Substitutions in a minibinder against ribonuclease P protein

Target, the ribonuclease P protein component of Bifidobacterium adolescentis: MERLKSHRDFVAVLKRRRRVSREDIVVHYLMHDDVVTGDTATVQGRRVGLAVSKAVGNAVTRNAVKRRFRVLARKYESLLPESCDIVLRAKPSAARADFLSLEQQMASCFEAVKRKTASRQ

Starting binder, 67 residues: SEEKYQRLSAIVRRALEDELGVDRALEAIAEAYPDEDSPDGIRALRVILAYMLGETPEAGEEAARNQ

Folding the sequences together gives this model.
Amino acid sequence: MERLKSHRDFVAVLKRRRRVSREDIVVHYLMHDDVVTGDTATVQGRRVGLAVSKAVGNAVTRNAVKRRFRVLARKYESLLPESCDIVLRAKPSAARADFLSLEQQMASCFEAVKRKTASRQ
Amino acid sequence: SEEKYQRLSAIVRRALEDELGVDRALEAIAEAYPDEDSPDGIRALRVILAYMLGETPEAGEEAARNQ
Repeated sequence: MERLKSHRDFVAVLKRRRRVSREDIVVHYLMHDDVVTGDTATVQGRRVGLAVSKAVGNAVTRNAVKRRFRVLARKYESLLPESCDIVLRAKPSAARADFLSLEQQMASCFEAVKRKTASRQ
Repeated sequence: SEEKYQRLSAIVRRALEDELGVDRALEAIAEAYPDEDSPDGIRALRVILAYMLGETPEAGEEAARNQ
């Protein structure tokens, strides 16, 4: 799974206004097939960007949340559609959630993205 | 314009006040700018994105102003 690198790529996901929310995690998503023009229309595979605001905590806390999110997103990436961009947003409560809870939420979010996009083919 | 800047600044301040402010701000942008390719809508999204990424609000406002 590759990383979203530019703010333009993040904005492309956010402007689509599609998301799944759980207790501590929000997943914004964009199907590459829904993009008609631009570089994103030709992207293959899965890309992920992390969004962890200062409301989550100090730099140490934010980096810990990012690390947990990266591990979990890699572990469950096969639950996502094969060609999509996502933005993983941490709610402030993610700093206090246990890893098992975040794991269950991540898998649940990715499954929901898959289900919500299956009828669009 | 000064009106666009004031609206963008209010959206950023709302997002900074609470966690629900990000979701409300994203919905407000979508309502104000239904066309997802609207330049003003994209500028507003860049402001909120800076906050979501843990960047300073001034950096997001400057980026939006320069677009």

The target site combines a largely nonpolar patch (H7, F10, V11, L14, A51), a loop at V52 and S53, and basic residues including R8, K15, R16, R17, R19 and R89. The binder lays its third helix on the patch, while its second helix and the following loop face most of the basic residues.

All structures and changes in binding here come from computation, not measurement. Each variant is made from the running best and compared with it, and its substitutions carry forward only where stated.

The first variant pairs E19L, at a loop residue with no steady target contact, with D23L, at a second-helix aspartate that forms salt bridges with target R19 and R89. Predicted affinity falls sharply, and the binder cannot be placed reliably. Losing the salt bridges is the likely cause, though E19L may contribute.

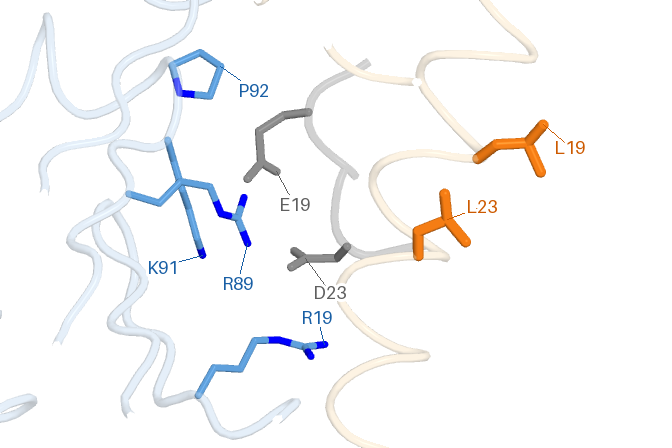
D23L and E19L overlaid on the earlier pose near target R19, R89 and P92, with old side chains gray, new ones orange and target residues blue. The close-ups each come from a single predicted structure, whose polar contacts are dashed; only those that persist from model to model count as bonds in the text.

Next come L49M and Y51Q in the third helix, where L49 rests on target H7, F10 and L14, and Y51 on target S53. The predicted effect is negative. Methionine keeps the leucine's partners and adds target V11, while glutamine only grazes S53. Either the more flexible methionine or the reduced loop contact could be responsible.

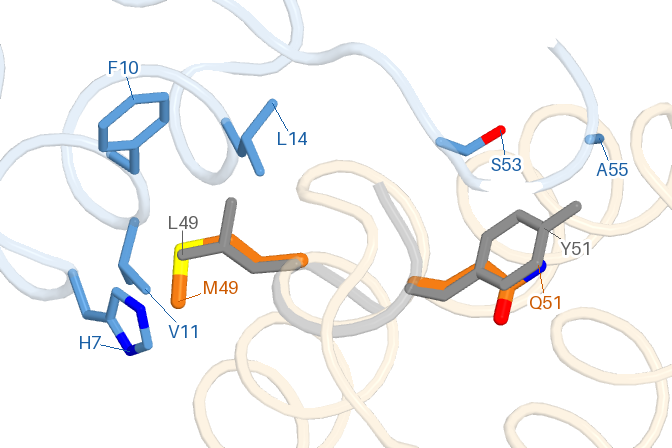
L49M and Y51Q with target H7, F10, V11, L14 and S53.

Another variant combines V22Y, D37W and M52L. Second-helix V22 lies against target R89, and loop residue D37 pairs with target K15. Third-helix M52 touches target L14, A51 and R89, and its backbone hydrogen-bonds to that of target V52 and S53. The set is predicted to impair binding severely. No dependable pose emerges, so crowding, a lost charge pair and a poorly fitting branched leucine all remain possible causes.

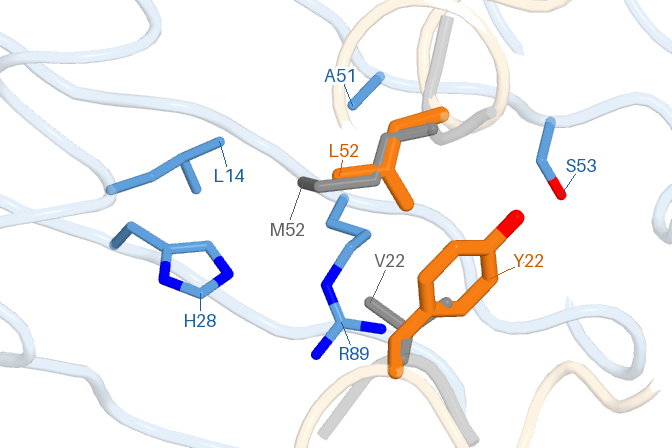
M52L and V22Y among target L14, H28, A51, S53 and R89.

R46Y replaces a third-helix arginine that sits close to target R8. Predicted affinity rises, and this becomes the running best. The tyrosine lies against target H7, R8 and V11. It probably both relieves repulsion between positive charges and covers more of the target helix with its ring.

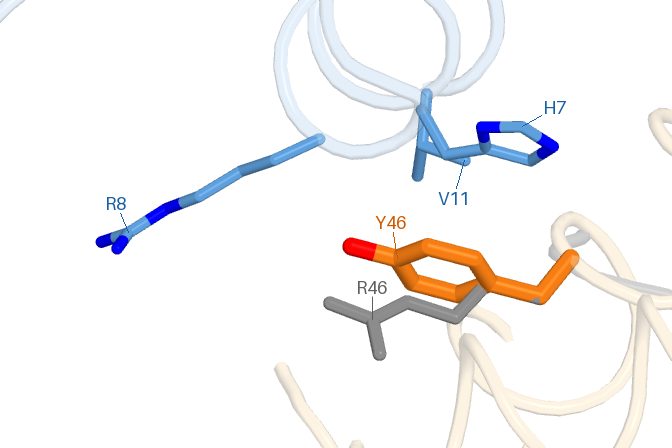
R46Y beside target H7, R8 and V11.

L26H, Y33L and Y51W are tried together. Second-helix L26 brushes target H28, loop residue Y33 makes a backbone hydrogen bond to target R17, and Y51 rests on target S53. The predicted effect is strongly negative, leaving the bound arrangement uncertain. A polar histidine may suit the leucine's surroundings poorly, but its effect cannot be separated from the others.

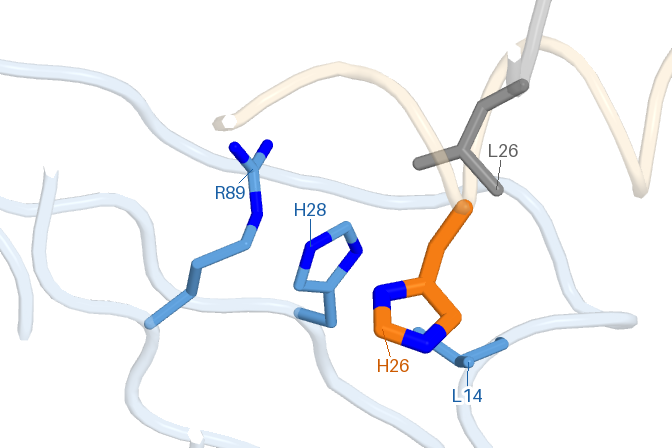
L26H overlaid on the earlier pose near target L14, H28 and R89.

I11V shortens a first-helix residue that has no persistent contact with the target. Predicted affinity is essentially unchanged. Valine makes no steady contact either, so the missing methyl group presumably matters little.

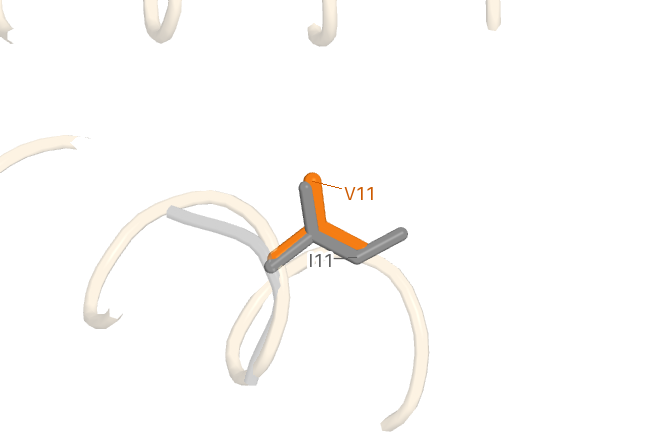
Binder substitution I11V, with no target residue close enough to draw.

E27D, D37P and E55G alter a second-helix salt bridge to target R19, a loop salt bridge to target K15 and a loop hydrogen bond to target H7, respectively. Together they are expected to reduce affinity greatly, and no trustworthy pose is found. Aspartate has less reach, while proline and glycine remove charges and change backbone flexibility, any of which could matter.

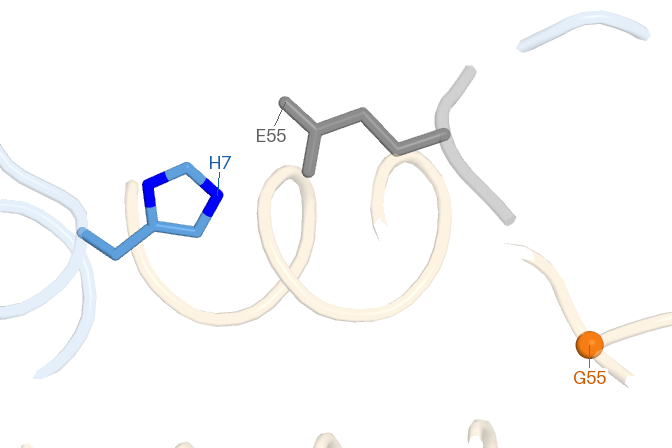
E55G overlaid on the earlier pose beside target H7.

E19P and P34E both fall in binder loops. E19 has no steady partner, and P34 hydrogen-bonds through its backbone to target R17. The pair is predicted to improve binding and joins Y46 in the running best. Binder P19 lightly touches target A55 and P92, and E34 keeps the backbone bond. Elsewhere, binder L20 settles on target P92 and binder E36 on target K15, while binder E27 loses its salt bridge. Proline may stiffen its loop in a useful shape, although neither substitution is tested alone.

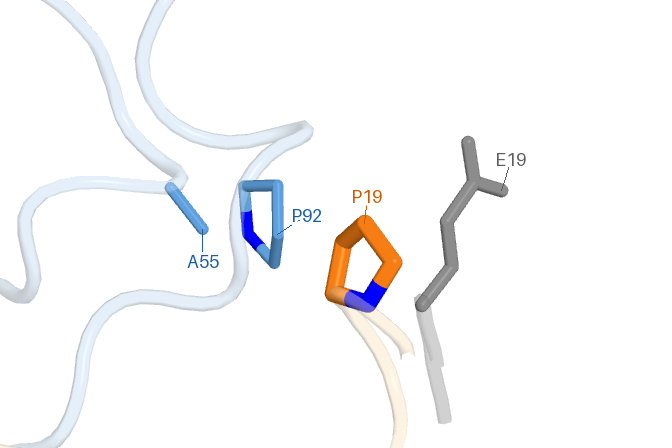
E19P near target A55 and P92.

In the third helix, I42Y changes a residue lying against target K15, and Y46L one that now covers target H7 and V11. Predicted affinity drops steeply. Y42 meets target V11 instead, and L46 scarcely reaches H7 and V11. Target R17 loses its backbone bond with binder E34 and gains a salt bridge with binder E36. Loss of the ring at position 46 is a plausible cause, as is added bulk at 42.

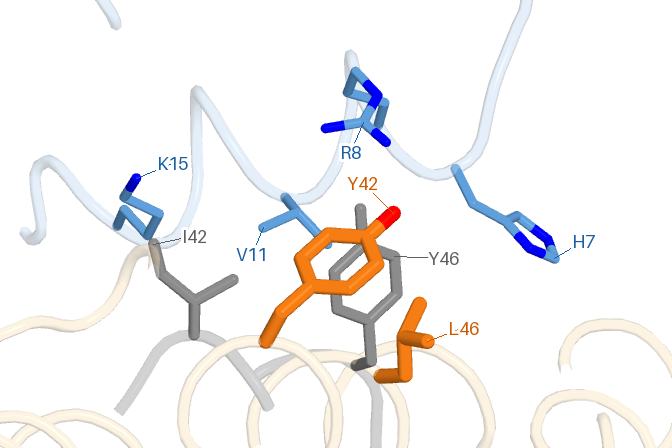
Y46L and I42Y with target H7, R8, V11 and K15.

I11V is now made in the updated running best, where the isoleucine still lacks a steady target contact. The predicted effect is neutral. The valine again finds no partner, and a salt bridge appearing between binder E36 and target R16 brings no evident benefit.

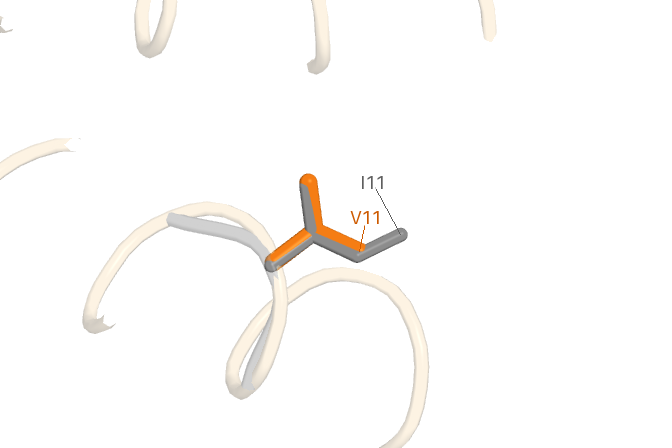
I11V in the binder, with no target residue within drawing range.

Y51L, on its own, replaces the ring resting on target S53. It is predicted to impair binding greatly. Leucine only skims S53, and the binder also loses the L20 contact with target P92 and the E34 backbone bond to target R17. These scattered losses suggest that position 51 can influence how the whole binder sits.

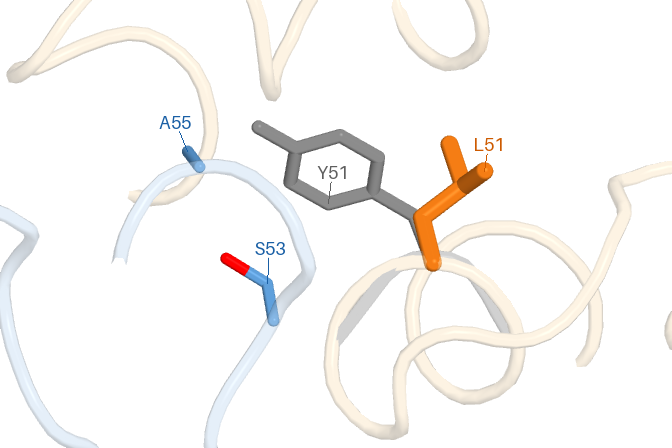
Y51L beside target S53 and A55.

A30R, E34P and E36K span the second helix and following loop. A30 lies against target R17, E34 bonds to it through the backbone, and E36 touches target K15. Predicted affinity stays about level. R30 still meets R17, P34 retains the bond, and K36 brushes K15 and R17. This stretch seems to tolerate positive charge, perhaps because long side chains can point their charged tips into solvent.

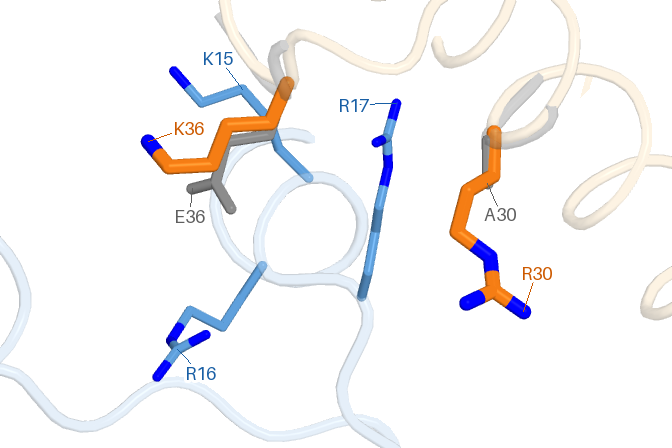
E36K and A30R near target K15, R16 and R17.

The loop substitutions E34Q, E36S and E55K replace glutamates that contact target R17, K15 and H7, respectively. Binding is predicted to change very little. Q34 keeps the backbone bond, S36 grazes target K15 and R17, and K55 still hydrogen-bonds to H7. These positions apparently do not require negative charge.

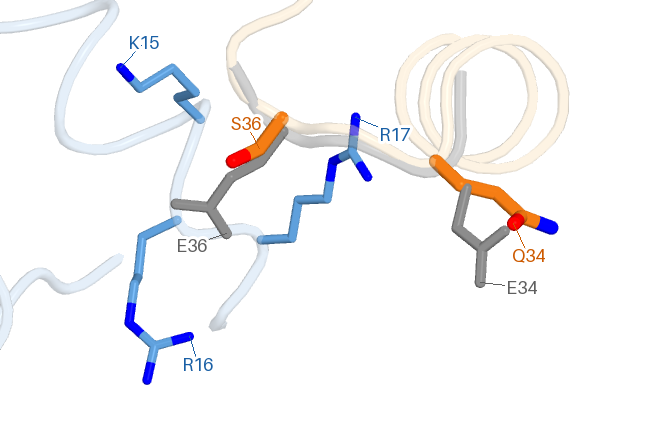
E36S and E34Q near target K15, R16 and R17.

Another combination is I29V, E36K and Y51V. Second-helix I29 lightly touches target R17, E36 lies against target K15, and Y51 against target S53. The set is expected to enhance affinity and becomes the running best. K36 lies along both K15 and R17, while V29 and V51 only brush R17 and S53, respectively. The contacts do not readily explain the gain, since E36K also appears in a neutral variant and Y51L likewise loosens the S53 contact. No single substitution can take the credit, but a ring at 51 is evidently dispensable in this setting.

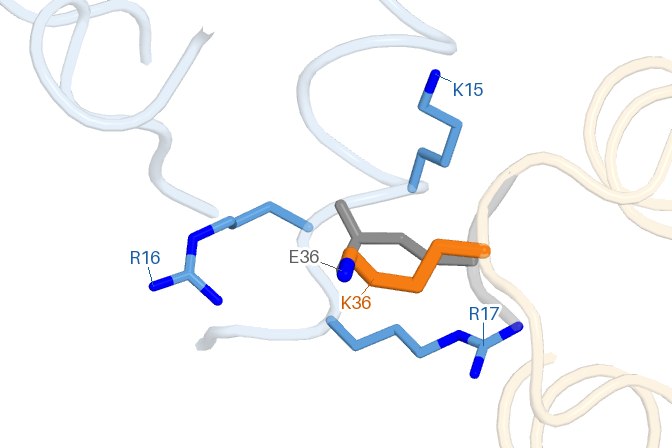
E36K with target K15, R16 and R17.

L26K changes the second-helix leucine that just reaches target H28. The predicted effect is strongly negative, and the binder has no reliable placement. Lysine probably brings charge into a partly buried spot near target R19 and R89. A need for a nonpolar residue here would also fit the variant containing L26H.

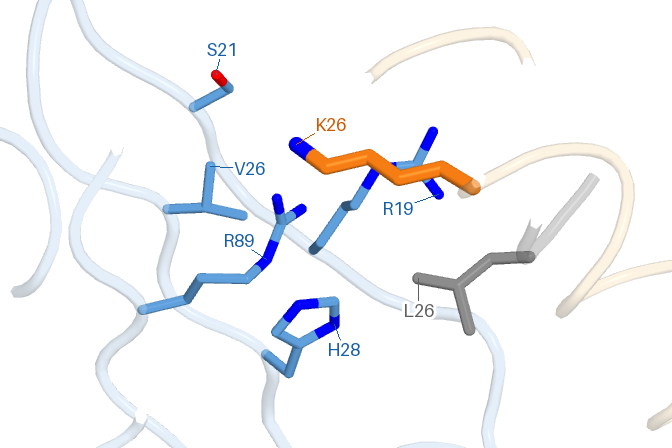
L26K overlaid on the earlier pose near target R19, H28 and R89.

Y46W and M52N alter the tyrosine on target H7 and V11 and the methionine that lies among target L14, A51 and R89, its backbone bonded to the target loop. Predicted affinity falls a long way, with no credible pose to inspect. Short, polar asparagine probably cannot fill the methionine's place, though the larger tryptophan may also interfere.

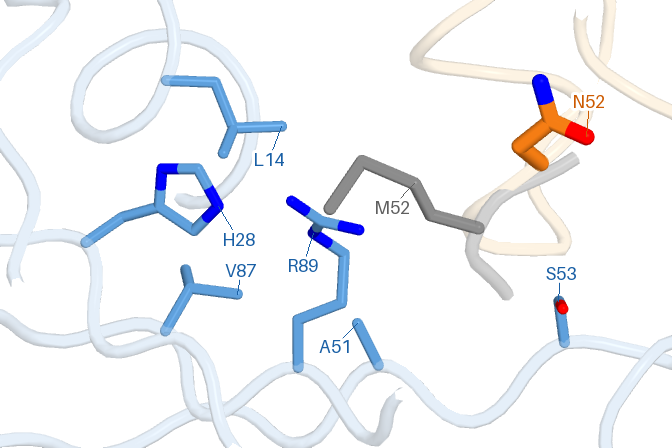
M52N among target L14, A51, S53, V87 and R89.

The best design overall carries E19P, I29V, P34E, E36K, R46Y and Y51V, and its predicted affinity is far above that of the start. Its interface is modelled with confidence and again includes the salt bridge from binder E27 to target R19.

Final sequence: SEEKYQRLSAIVRRALEDPLGVDRALEAVAEAYEDKDSPDGIRALYVILAVMLGETPEAGEEAARNQ

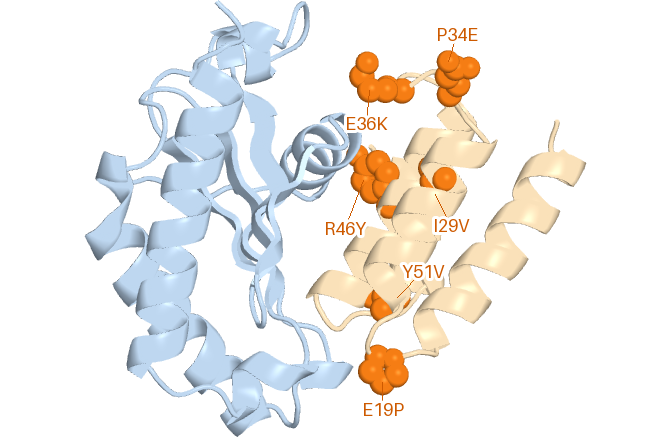
The final complex, with the target pale blue, the binder pale orange and side chains that differ from the start as orange spheres.

Against this target, the predictions favor a nonpolar helix face, made of binder L45, L49, M52 and L53, over the patch around target F10, L14 and A51, with the M52 backbone bonded to target V52 and S53. The clearest single gain is tyrosine in place of arginine at binder position 46, near target R8. The favored design also keeps acidic D23, E27 and D37 opposite target R89, R19 and K15, although the evidence for these residues, as for M52, comes from combined substitutions.

At the edges, the predictions accept varied side chains at binder positions 30, 34, 36 and 55, and favor a design with proline at 19 and L20 against target P92. Position 51 depends on context, with tyrosine or, in combination, valine acceptable. The predictions argue most directly against leucine at 51 and lysine at 26, and more tentatively against removing the charge at 23 or replacing the methionine at 52.